# An antibody Fv against R02472, swap by swap

The starting design is an antibody Fv that sits across the helices of R02472, an uncharacterized protein from Rhizobium meliloti.

Target sequence: MRAAAPALSLLLCCTAPANAQQPEPDCRKAVSQMDLNICADQDYRAADAELNKTYRLVVAAMQATDKELGDIDAAYAGALEALKKAQRAWIGYRDGQCELAGFEARGGSMEPMLVSGCLAELTRKRTAELKELMESAEN

Starting design: VH: EVTLKESGPALVKPTQTLTLTCTFSGFSPPSPYDEDGWIRQPPGKALEWLANIDDFDSKYYNPSLKNRLTISKDTSKNQVVLTMTNMDPVDTATYYCARSHLSSIYVWGQGTMVTVSS VL: DIQMTQSPSSLSASVGDRVTITCLASEDISNYLAWYQQKPGKAPKLLIYAASSLQSGVPSRFSGSGSGTDYTLTISSLQPEDFATYYCQQYYSSSWTFGGGTKVEIK

Co-folded model of the target and the binder:
Amino acid sequence: MRAAAPALSLLLCCTAPANAQQPEPDCRKAVSQMDLNICADQDYRAADAELNKTYRLVVAAMQATDKELGDIDAAYAGALEALKKAQRAWIGYRDGQCELAGFEARGGSMEPMLVSGCLAELTRKRTAELKELMESAEN
Amino acid sequence: EVTLKESGPALVKPTQTLTLTCTFSGFSPPSPYDEDGWIRQPPGKALEWLANIDDFDSKYYNPSLKNRLTISKDTSKNQVVLTMTNMDPVDTATYYCARSHLSSIYVWGQGTMVTVSS
Amino acid sequence: DIQMTQSPSSLSASVGDRVTITCLASEDISNYLAWYQQKPGKAPKLLIYAASSLQSGVPSRFSGSGSGTDYTLTISSLQPEDFATYYCQQYYSSSWTFGGGTKVEIK
């Protein structure tokens, strides 16, 4: 659906009574579809946390690039803006692609697991891309 | 759920500096894609964006306002502050604070009316 | 600086009517466009982001379409609570701009 998908997920999680949340499954041994869905979502959230950590480092690098280039000529700055545009577009791609991935089990109890698995996979690929960008920027 | 409340003077004299504070309450999960900012609306007129600040302390300003604006963030107080210098009667407006995600504004404060007159 | 031209500036309509509001950007904004609803005395409320994505909690009678420079908000069957002023906003650049607004009034 949207760039606000993480916020919506948190809203849905918070409708239960205070800590009537189910006990966290042991994801090393999860077998029920409900536990597999929970564990796939946890895996996505872990991938997302690593992406956001990497993204903050790339933002800092692009701020430094813009200062260096902007000191030469103000018209040369724009790296941070380009990064923000790229990340915004990538989030839209990820969400659409993973909605599509869930159609293998559309309307079934497995659908959330397929969506979350796709989100985690694409998020880790993006983190790797951003890390490569950082390595290329280093001399 | 996060809520936003603007505070500041209702009346400012021409040439004075306006200081507005936006106080955030409630919980919002941290996101590197969120920005906090200010929009104003003169009575009966369209919305005009003023300034944003992101989680990296990058600041963005409406270029037509010629450095009259300063935005800052005090995370210890959950506040974002806007300062606007050399106020003029044409600056009479309702001032809103807002939080955006990926640059679309998903929550607005209720707004505070600022009148600039002698 | 990206200019947003919104039309019409006002319109009169009856409950049940299909309403179409347009927003024209001075350059390609790649679907980075939001629509807001504002009722008198209230803050704006997000309806649509990314040109066509419906915000959570917004009725499905609202839809957004368009691409490039031309964008449209449609209300498929106008309801009494939809009489308001509507604004588009581009966020393609870090210097956001809004359209001039469209006031939707009861006929």

Every structure and outcome here reflects a computer model's picture of the interface, not an experiment. Binder residues are marked heavy or light, and numbering runs sequentially along each chain.

Heavy Pro32 and Tyr33 rest against target Tyr55, and heavy Tyr33 also reaches target Asn52, Gln87 and Ile91. Heavy Glu35 and Asp54 form salt bridges with target Lys84, while heavy Asp55 and Phe56 meet target Arg56. Light Tyr32, Tyr91 and Tyr92 gather around target Arg88, and light Tyr49 touches the target's N-terminus.

## The loops facing the helices

Problem: What does heavy S58K do in CDR-H2?

Solution: It is predicted to be harmless, with no gain. Serine's hydrogen bond to target Gln63 gives way to lysine lying against target Leu80, and heavy Tyr60 picks up target Glu81. The trade appears even, so the start remains the best design so far.

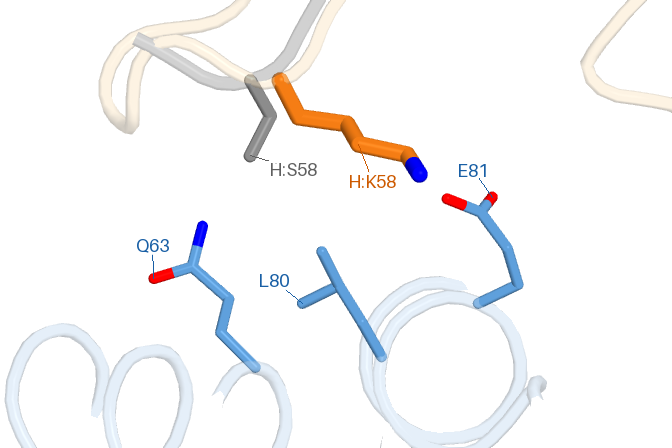
Heavy S58K, with the old side chain gray, the new one orange, and target Gln63, Leu80 and Glu81 blue. Each close-up shows one of several predicted models, with close polar atoms joined by dashes; the text follows the consensus of the predictions, so the two can differ.

Problem: How does heavy Y33S fare in CDR-H1?

Solution: This mutant is a far poorer predicted binder. The tyrosine hydrogen-bonds to target Asn52 and Gln87 and nestles against Tyr55 and Ile91, a span serine is probably too short to cover. The mutant has no reliable modelled placement.

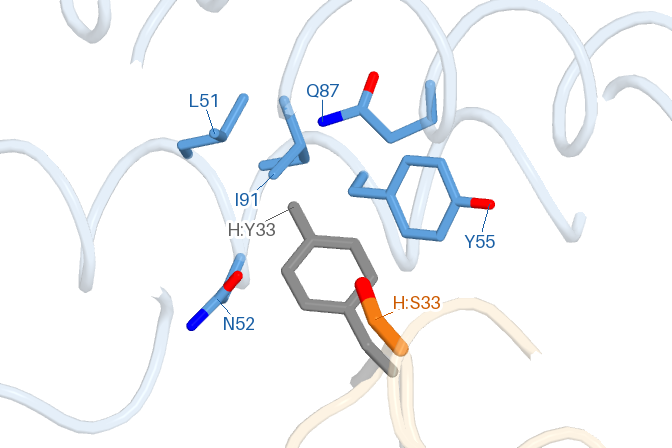
Heavy Y33S beside target Asn52, Tyr55, Gln87 and Ile91.

Problem: What follows from heavy P29F/light Y91E, in CDR-H1 and CDR-L3?

Solution: Predicted affinity is about the same. Phenylalanine reaches target Pro6 and Ala7, where proline has no lasting partner. Glutamate keeps the backbone hydrogen bond to target Arg88 but lacks the tyrosine's packing, and heavy Glu35 loses its salt bridge. Gains and losses may cancel.

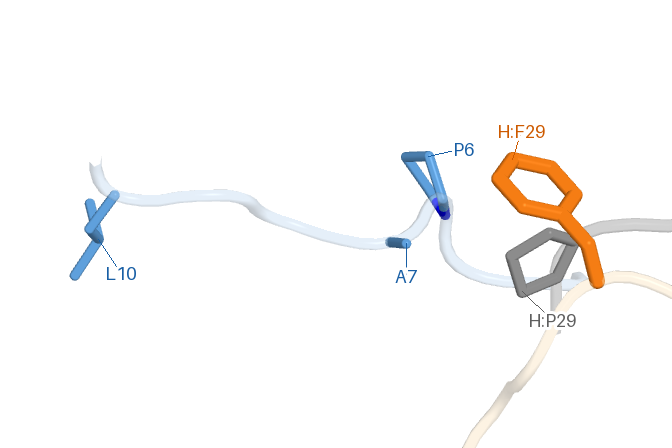
Heavy P29F near target Pro6, Ala7 and Leu10.

Problem: What about heavy Y33T/D54Y, in CDR-H1 and CDR-H2?

Solution: The pair is expected to reduce affinity greatly. It removes both the ring lying against target Tyr55 and Ile91 and a charge paired with target Lys84. The new pose is too uncertain to interpret, and neither swap can be blamed alone.

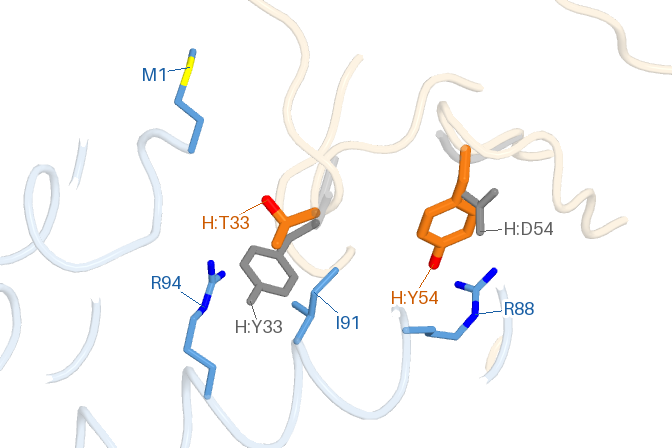
Heavy Y33T/D54Y, with the old binder laid onto the new pose, near target Met1, Arg88, Ile91 and Arg94.

Problem: How does heavy D54E, a longer acid in CDR-H2, compare?

Solution: It is predicted to be harmful. The salt bridge to target Lys84 survives, but the pose moves, breaking hydrogen bonds from heavy Tyr60 to that lysine and from heavy Tyr33 to target Asn52. The extra methylene may preserve one pairing at its neighbours' expense.

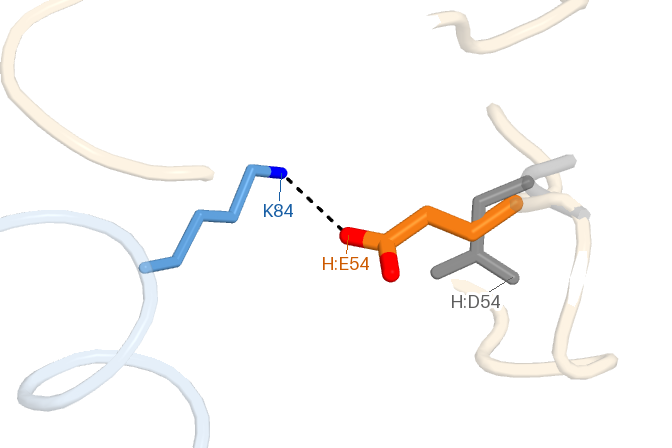
Heavy D54E beside target Lys84.

Problem: What happens when light Y32F removes a hydroxyl from CDR-L1?

Solution: Affinity is expected to hold steady. The ring still lies against target Arg88 and adds Lys85 and Ala89, while heavy Asp54 loses its salt bridge. The hydroxyl seems dispensable.

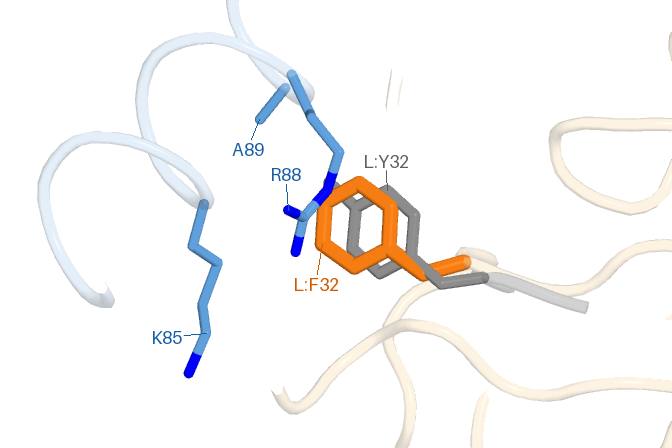
Light Y32F with target Lys85, Arg88 and Ala89.

Problem: What does heavy F56G do in CDR-H2?

Solution: It gives a poorer predicted binder. Phenylalanine covers target Arg56 and Val59, whereas glycine only grazes Gln63. Losing that cover probably loosens the loop's seat on the helix, despite new contacts with target Thr15 and Ala16.

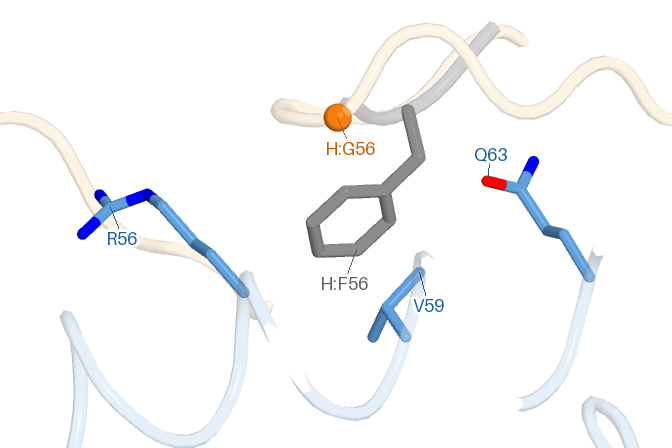
Heavy F56G facing target Arg56, Val59 and Gln63.

## The light framework and its partner loops

Problem: How does heavy F56E/light Y49L, in CDR-H2 and the framework, fare?

Solution: The pair is predicted to be harmless, and the start stays the best design so far. Glutamate retains the contacts with target Arg56 and Val59 and adds a backbone hydrogen bond to Gln63, suggesting that a ring is not essential here. Leucine meets target Ala3 and Ala5 where tyrosine meets Met1 and Arg2.

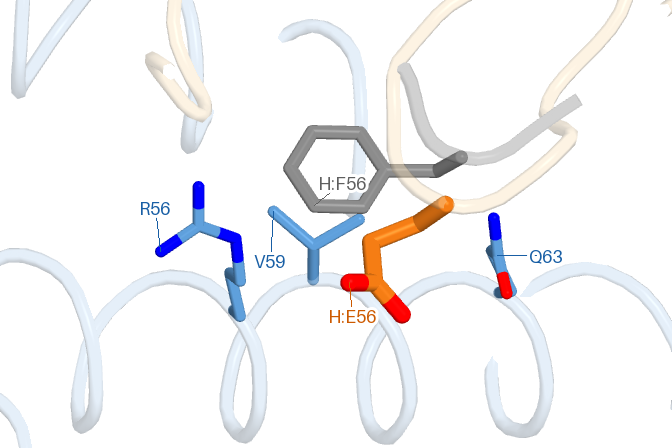
Heavy F56E facing target Arg56, Val59 and Gln63.

Problem: What comes of light Y49D/S94K, in the framework and CDR-L3?

Solution: Together they are expected to enhance affinity, making this the best design so far. Aspartate gives up the tyrosine's hold on target Met1 and Arg2, and lysine, like serine, only brushes target Glu81. As the pose adjusts, heavy Ser58 moves its hydrogen bond from target Gln63 to Lys84, and heavy Tyr60 gains one to target Glu81. This mutant alone cannot separate the two swaps.

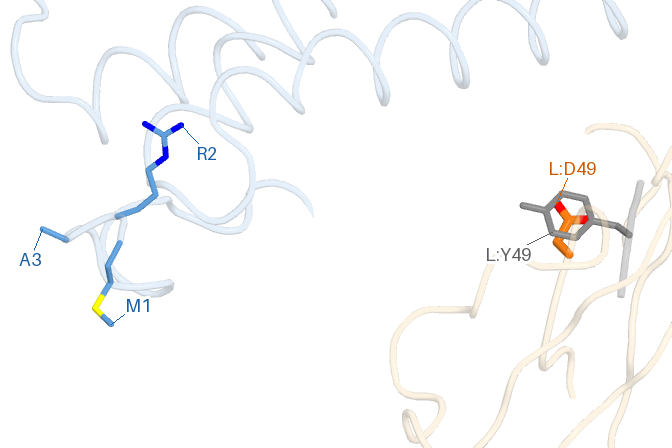
Light Y49D near target Met1, Arg2 and Ala3.

Problem: What if light D49Y returns tyrosine to the framework?

Solution: This is predicted to be helpful and is carried forward. Tyrosine just skims target Leu10, where aspartate has no stable contact, and may suit that nonpolar stretch better than a charge. Heavy Tyr33 also settles against target Asn52.

Only light S94K now differs from the start, so it accounts for the net gain. Attraction to the acidic target Glu81 is plausible, though no salt bridge appears.

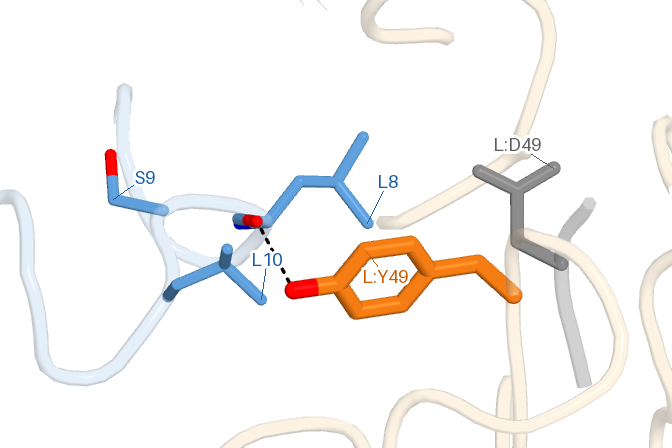
Light D49Y near target Leu8, Ser9 and Leu10.

## Around target Arg56

Problem: How does heavy P32V fare in CDR-H1?

Solution: The swap is expected to reduce affinity. Valine touches target Asn52, Tyr55 and Arg56 as proline does, yet heavy Tyr33 lets go of target Asn52 and heavy Asp55 loses its salt bridge. Proline's rigidity may hold the loop in a shape that supports those contacts.

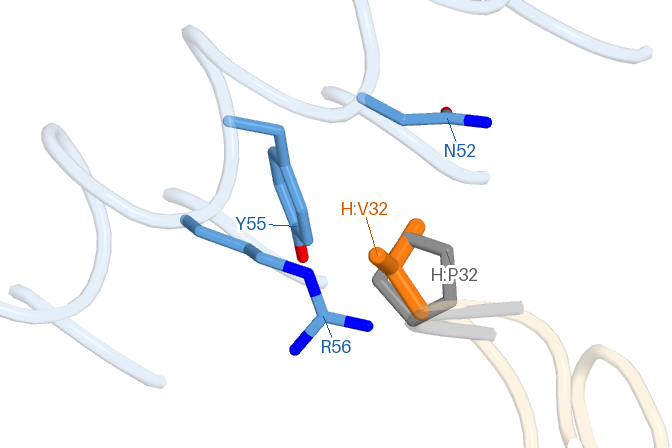
Heavy P32V against target Asn52, Tyr55 and Arg56.

Problem: How does heavy D55E, a longer acid in CDR-H2, compare?

Solution: This slightly better predicted binder becomes the best design so far. Both acids form a salt bridge with target Arg56. Glutamate's reach may ease that pairing as the pose moves, but no new contact explains the gain.

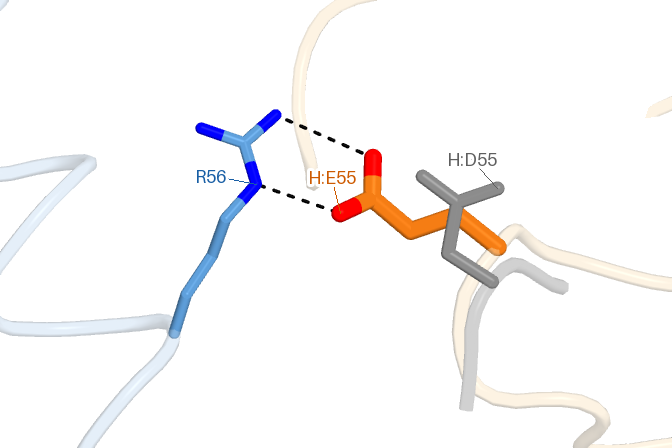
Heavy D55E beside target Arg56.

## The N-terminal stretch and the helix bearing target Arg88

Problem: What does light Q55F do in CDR-L2?

Solution: Little change in affinity is expected. Glutamine has no regular partner, and phenylalanine scarcely reaches target Leu12. Target Arg88 exchanges its light-chain contacts for a salt bridge with heavy Glu35, apparently an even trade.

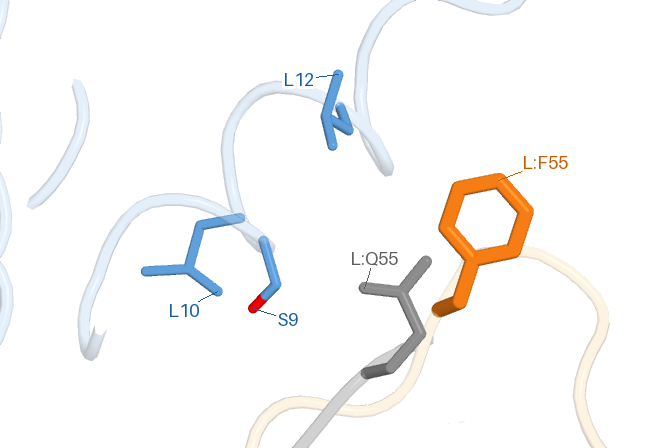
Light Q55F near target Ser9, Leu10 and Leu12.

Problem: What follows from heavy S58W in CDR-H2?

Solution: It is predicted to be very harmful. Serine's hydrogen bond to target Lys84 is replaced by tryptophan pressing on Leu80 and Glu81 and bonding to the latter, while heavy Phe56 leaves target Tyr55. Since flexible lysine is tolerated here in the starting design, rigid bulk may be the difficulty.

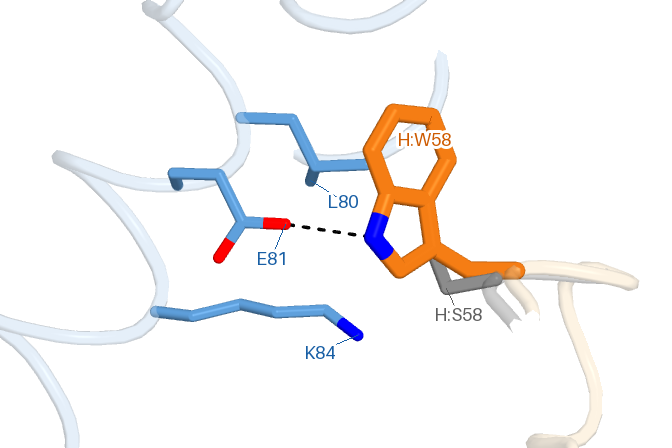
Heavy S58W with target Leu80, Glu81 and Lys84.

Problem: What happens when light Q55K puts a charge in CDR-L2?

Solution: The mutant is a comparable predicted binder. Unlike glutamine, lysine makes glancing contact with target Leu12 and Cys14, and heavy His101 gains target Leu12 and Cys13. These peripheral contacts seem to add little.

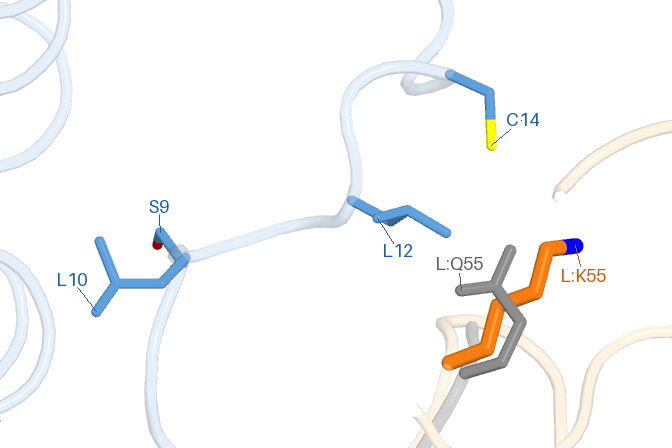
Light Q55K near target Ser9, Leu10, Leu12 and Cys14.

Problem: How does heavy S103D/light Y91Q, in CDR-H3 and CDR-L3, fare?

Solution: The pair is expected to reduce affinity slightly. Serine grazes target Arg88, but aspartate finds no steady partner despite its complementary charge. Glutamine preserves the backbone hydrogen bond to that arginine. Heavy Tyr60 loses contacts with target Glu81 and Lys84, a possible cause that cannot be assigned to either swap.

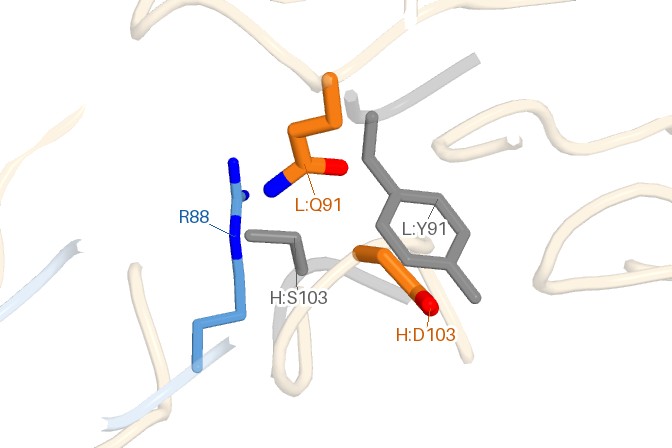
Heavy S103D/light Y91Q around target Arg88.

Problem: What about light W in place of glutamine, Q55W, in CDR-L2?

Solution: It is predicted to be harmless but is not kept. Tryptophan lies against target Leu8 and Leu12, which glutamine does not, while target Arg88 again passes from the light chain to heavy Glu35. The added nonpolar contact may merely offset what is lost.

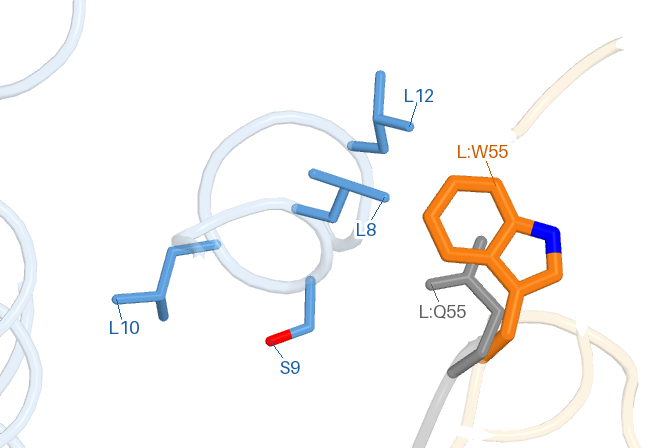
Light Q55W near target Leu8, Ser9, Leu10 and Leu12.

Problem: What does heavy Y33V do in CDR-H1?

Solution: The result is a poorer predicted binder. Valine keeps target Ile91 and gains a backbone hydrogen bond to Arg88, but forfeits the tyrosine's contacts with target Asn52, Tyr55 and Gln87. Like serine and threonine, it is probably too small to bridge both helices.

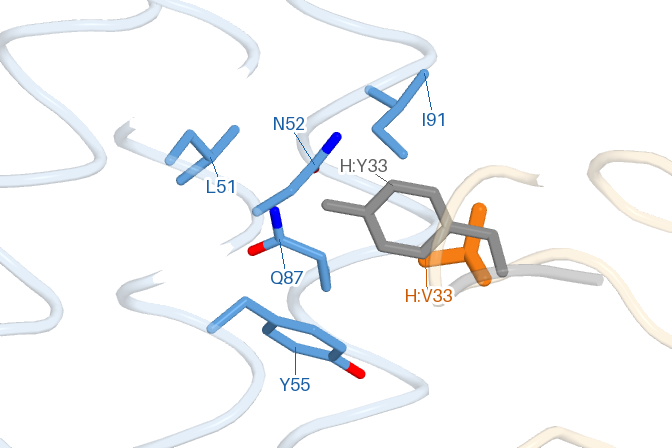
Heavy Y33V beside target Asn52, Tyr55, Gln87 and Ile91.

## The whole interface

The best design overall carries heavy D55E/light S94K. It is a far better predicted binder than the start, with a confidently modelled interface.

Final design: VH: EVTLKESGPALVKPTQTLTLTCTFSGFSPPSPYDEDGWIRQPPGKALEWLANIDEFDSKYYNPSLKNRLTISKDTSKNQVVLTMTNMDPVDTATYYCARSHLSSIYVWGQGTMVTVSS VL: DIQMTQSPSSLSASVGDRVTITCLASEDISNYLAWYQQKPGKAPKLLIYAASSLQSGVPSRFSGSGSGTDYTLTISSLQPEDFATYYCQQYYSKSWTFGGGTKVEIK

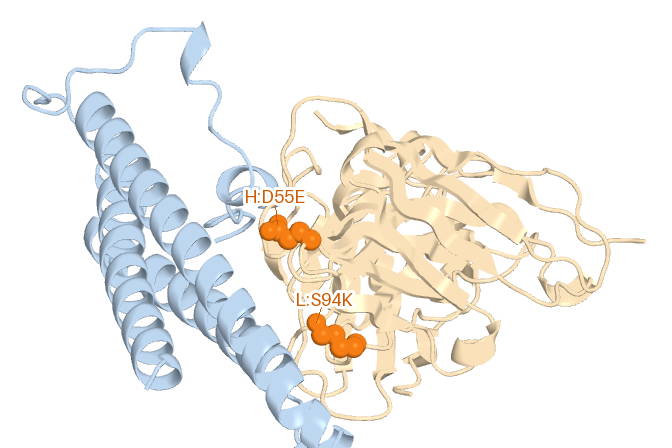
The final complex, with the target pale blue, the binder pale orange, and the heavy D55E/light S94K side chains as orange spheres.

The predictions favor an interface anchored by the heavy chain. Heavy position 33 wants tyrosine, whose ring and hydrogen bonds span target Asn52, Tyr55, Gln87 and Ile91, with proline beside it at 32. Acids suit the target's basic residues, but length matters: aspartate at heavy 54 for target Lys84 and, narrowly, glutamate at heavy 55 for target Arg56. Heavy 56 needs enough side chain to cover target Arg56 and Val59, while heavy Ser58 and Tyr60 supply hydrogen bonds around target Glu81 and Lys84.

On the light chain, the predictions favor lysine at 94 and tyrosine over aspartate at 49. Target Arg88 is held by a ring at light 32, either tyrosine or phenylalanine, and by backbone hydrogen bonds from light 91 and 92. Light 55 accepts varied side chains without benefit.

The swaps to avoid, all on the heavy chain, are small residues at 33, valine at 32, glutamate at 54, glycine at 56 and tryptophan at 58. Extra contacts with the target's N-terminal stretch are not, by themselves, expected to enhance affinity.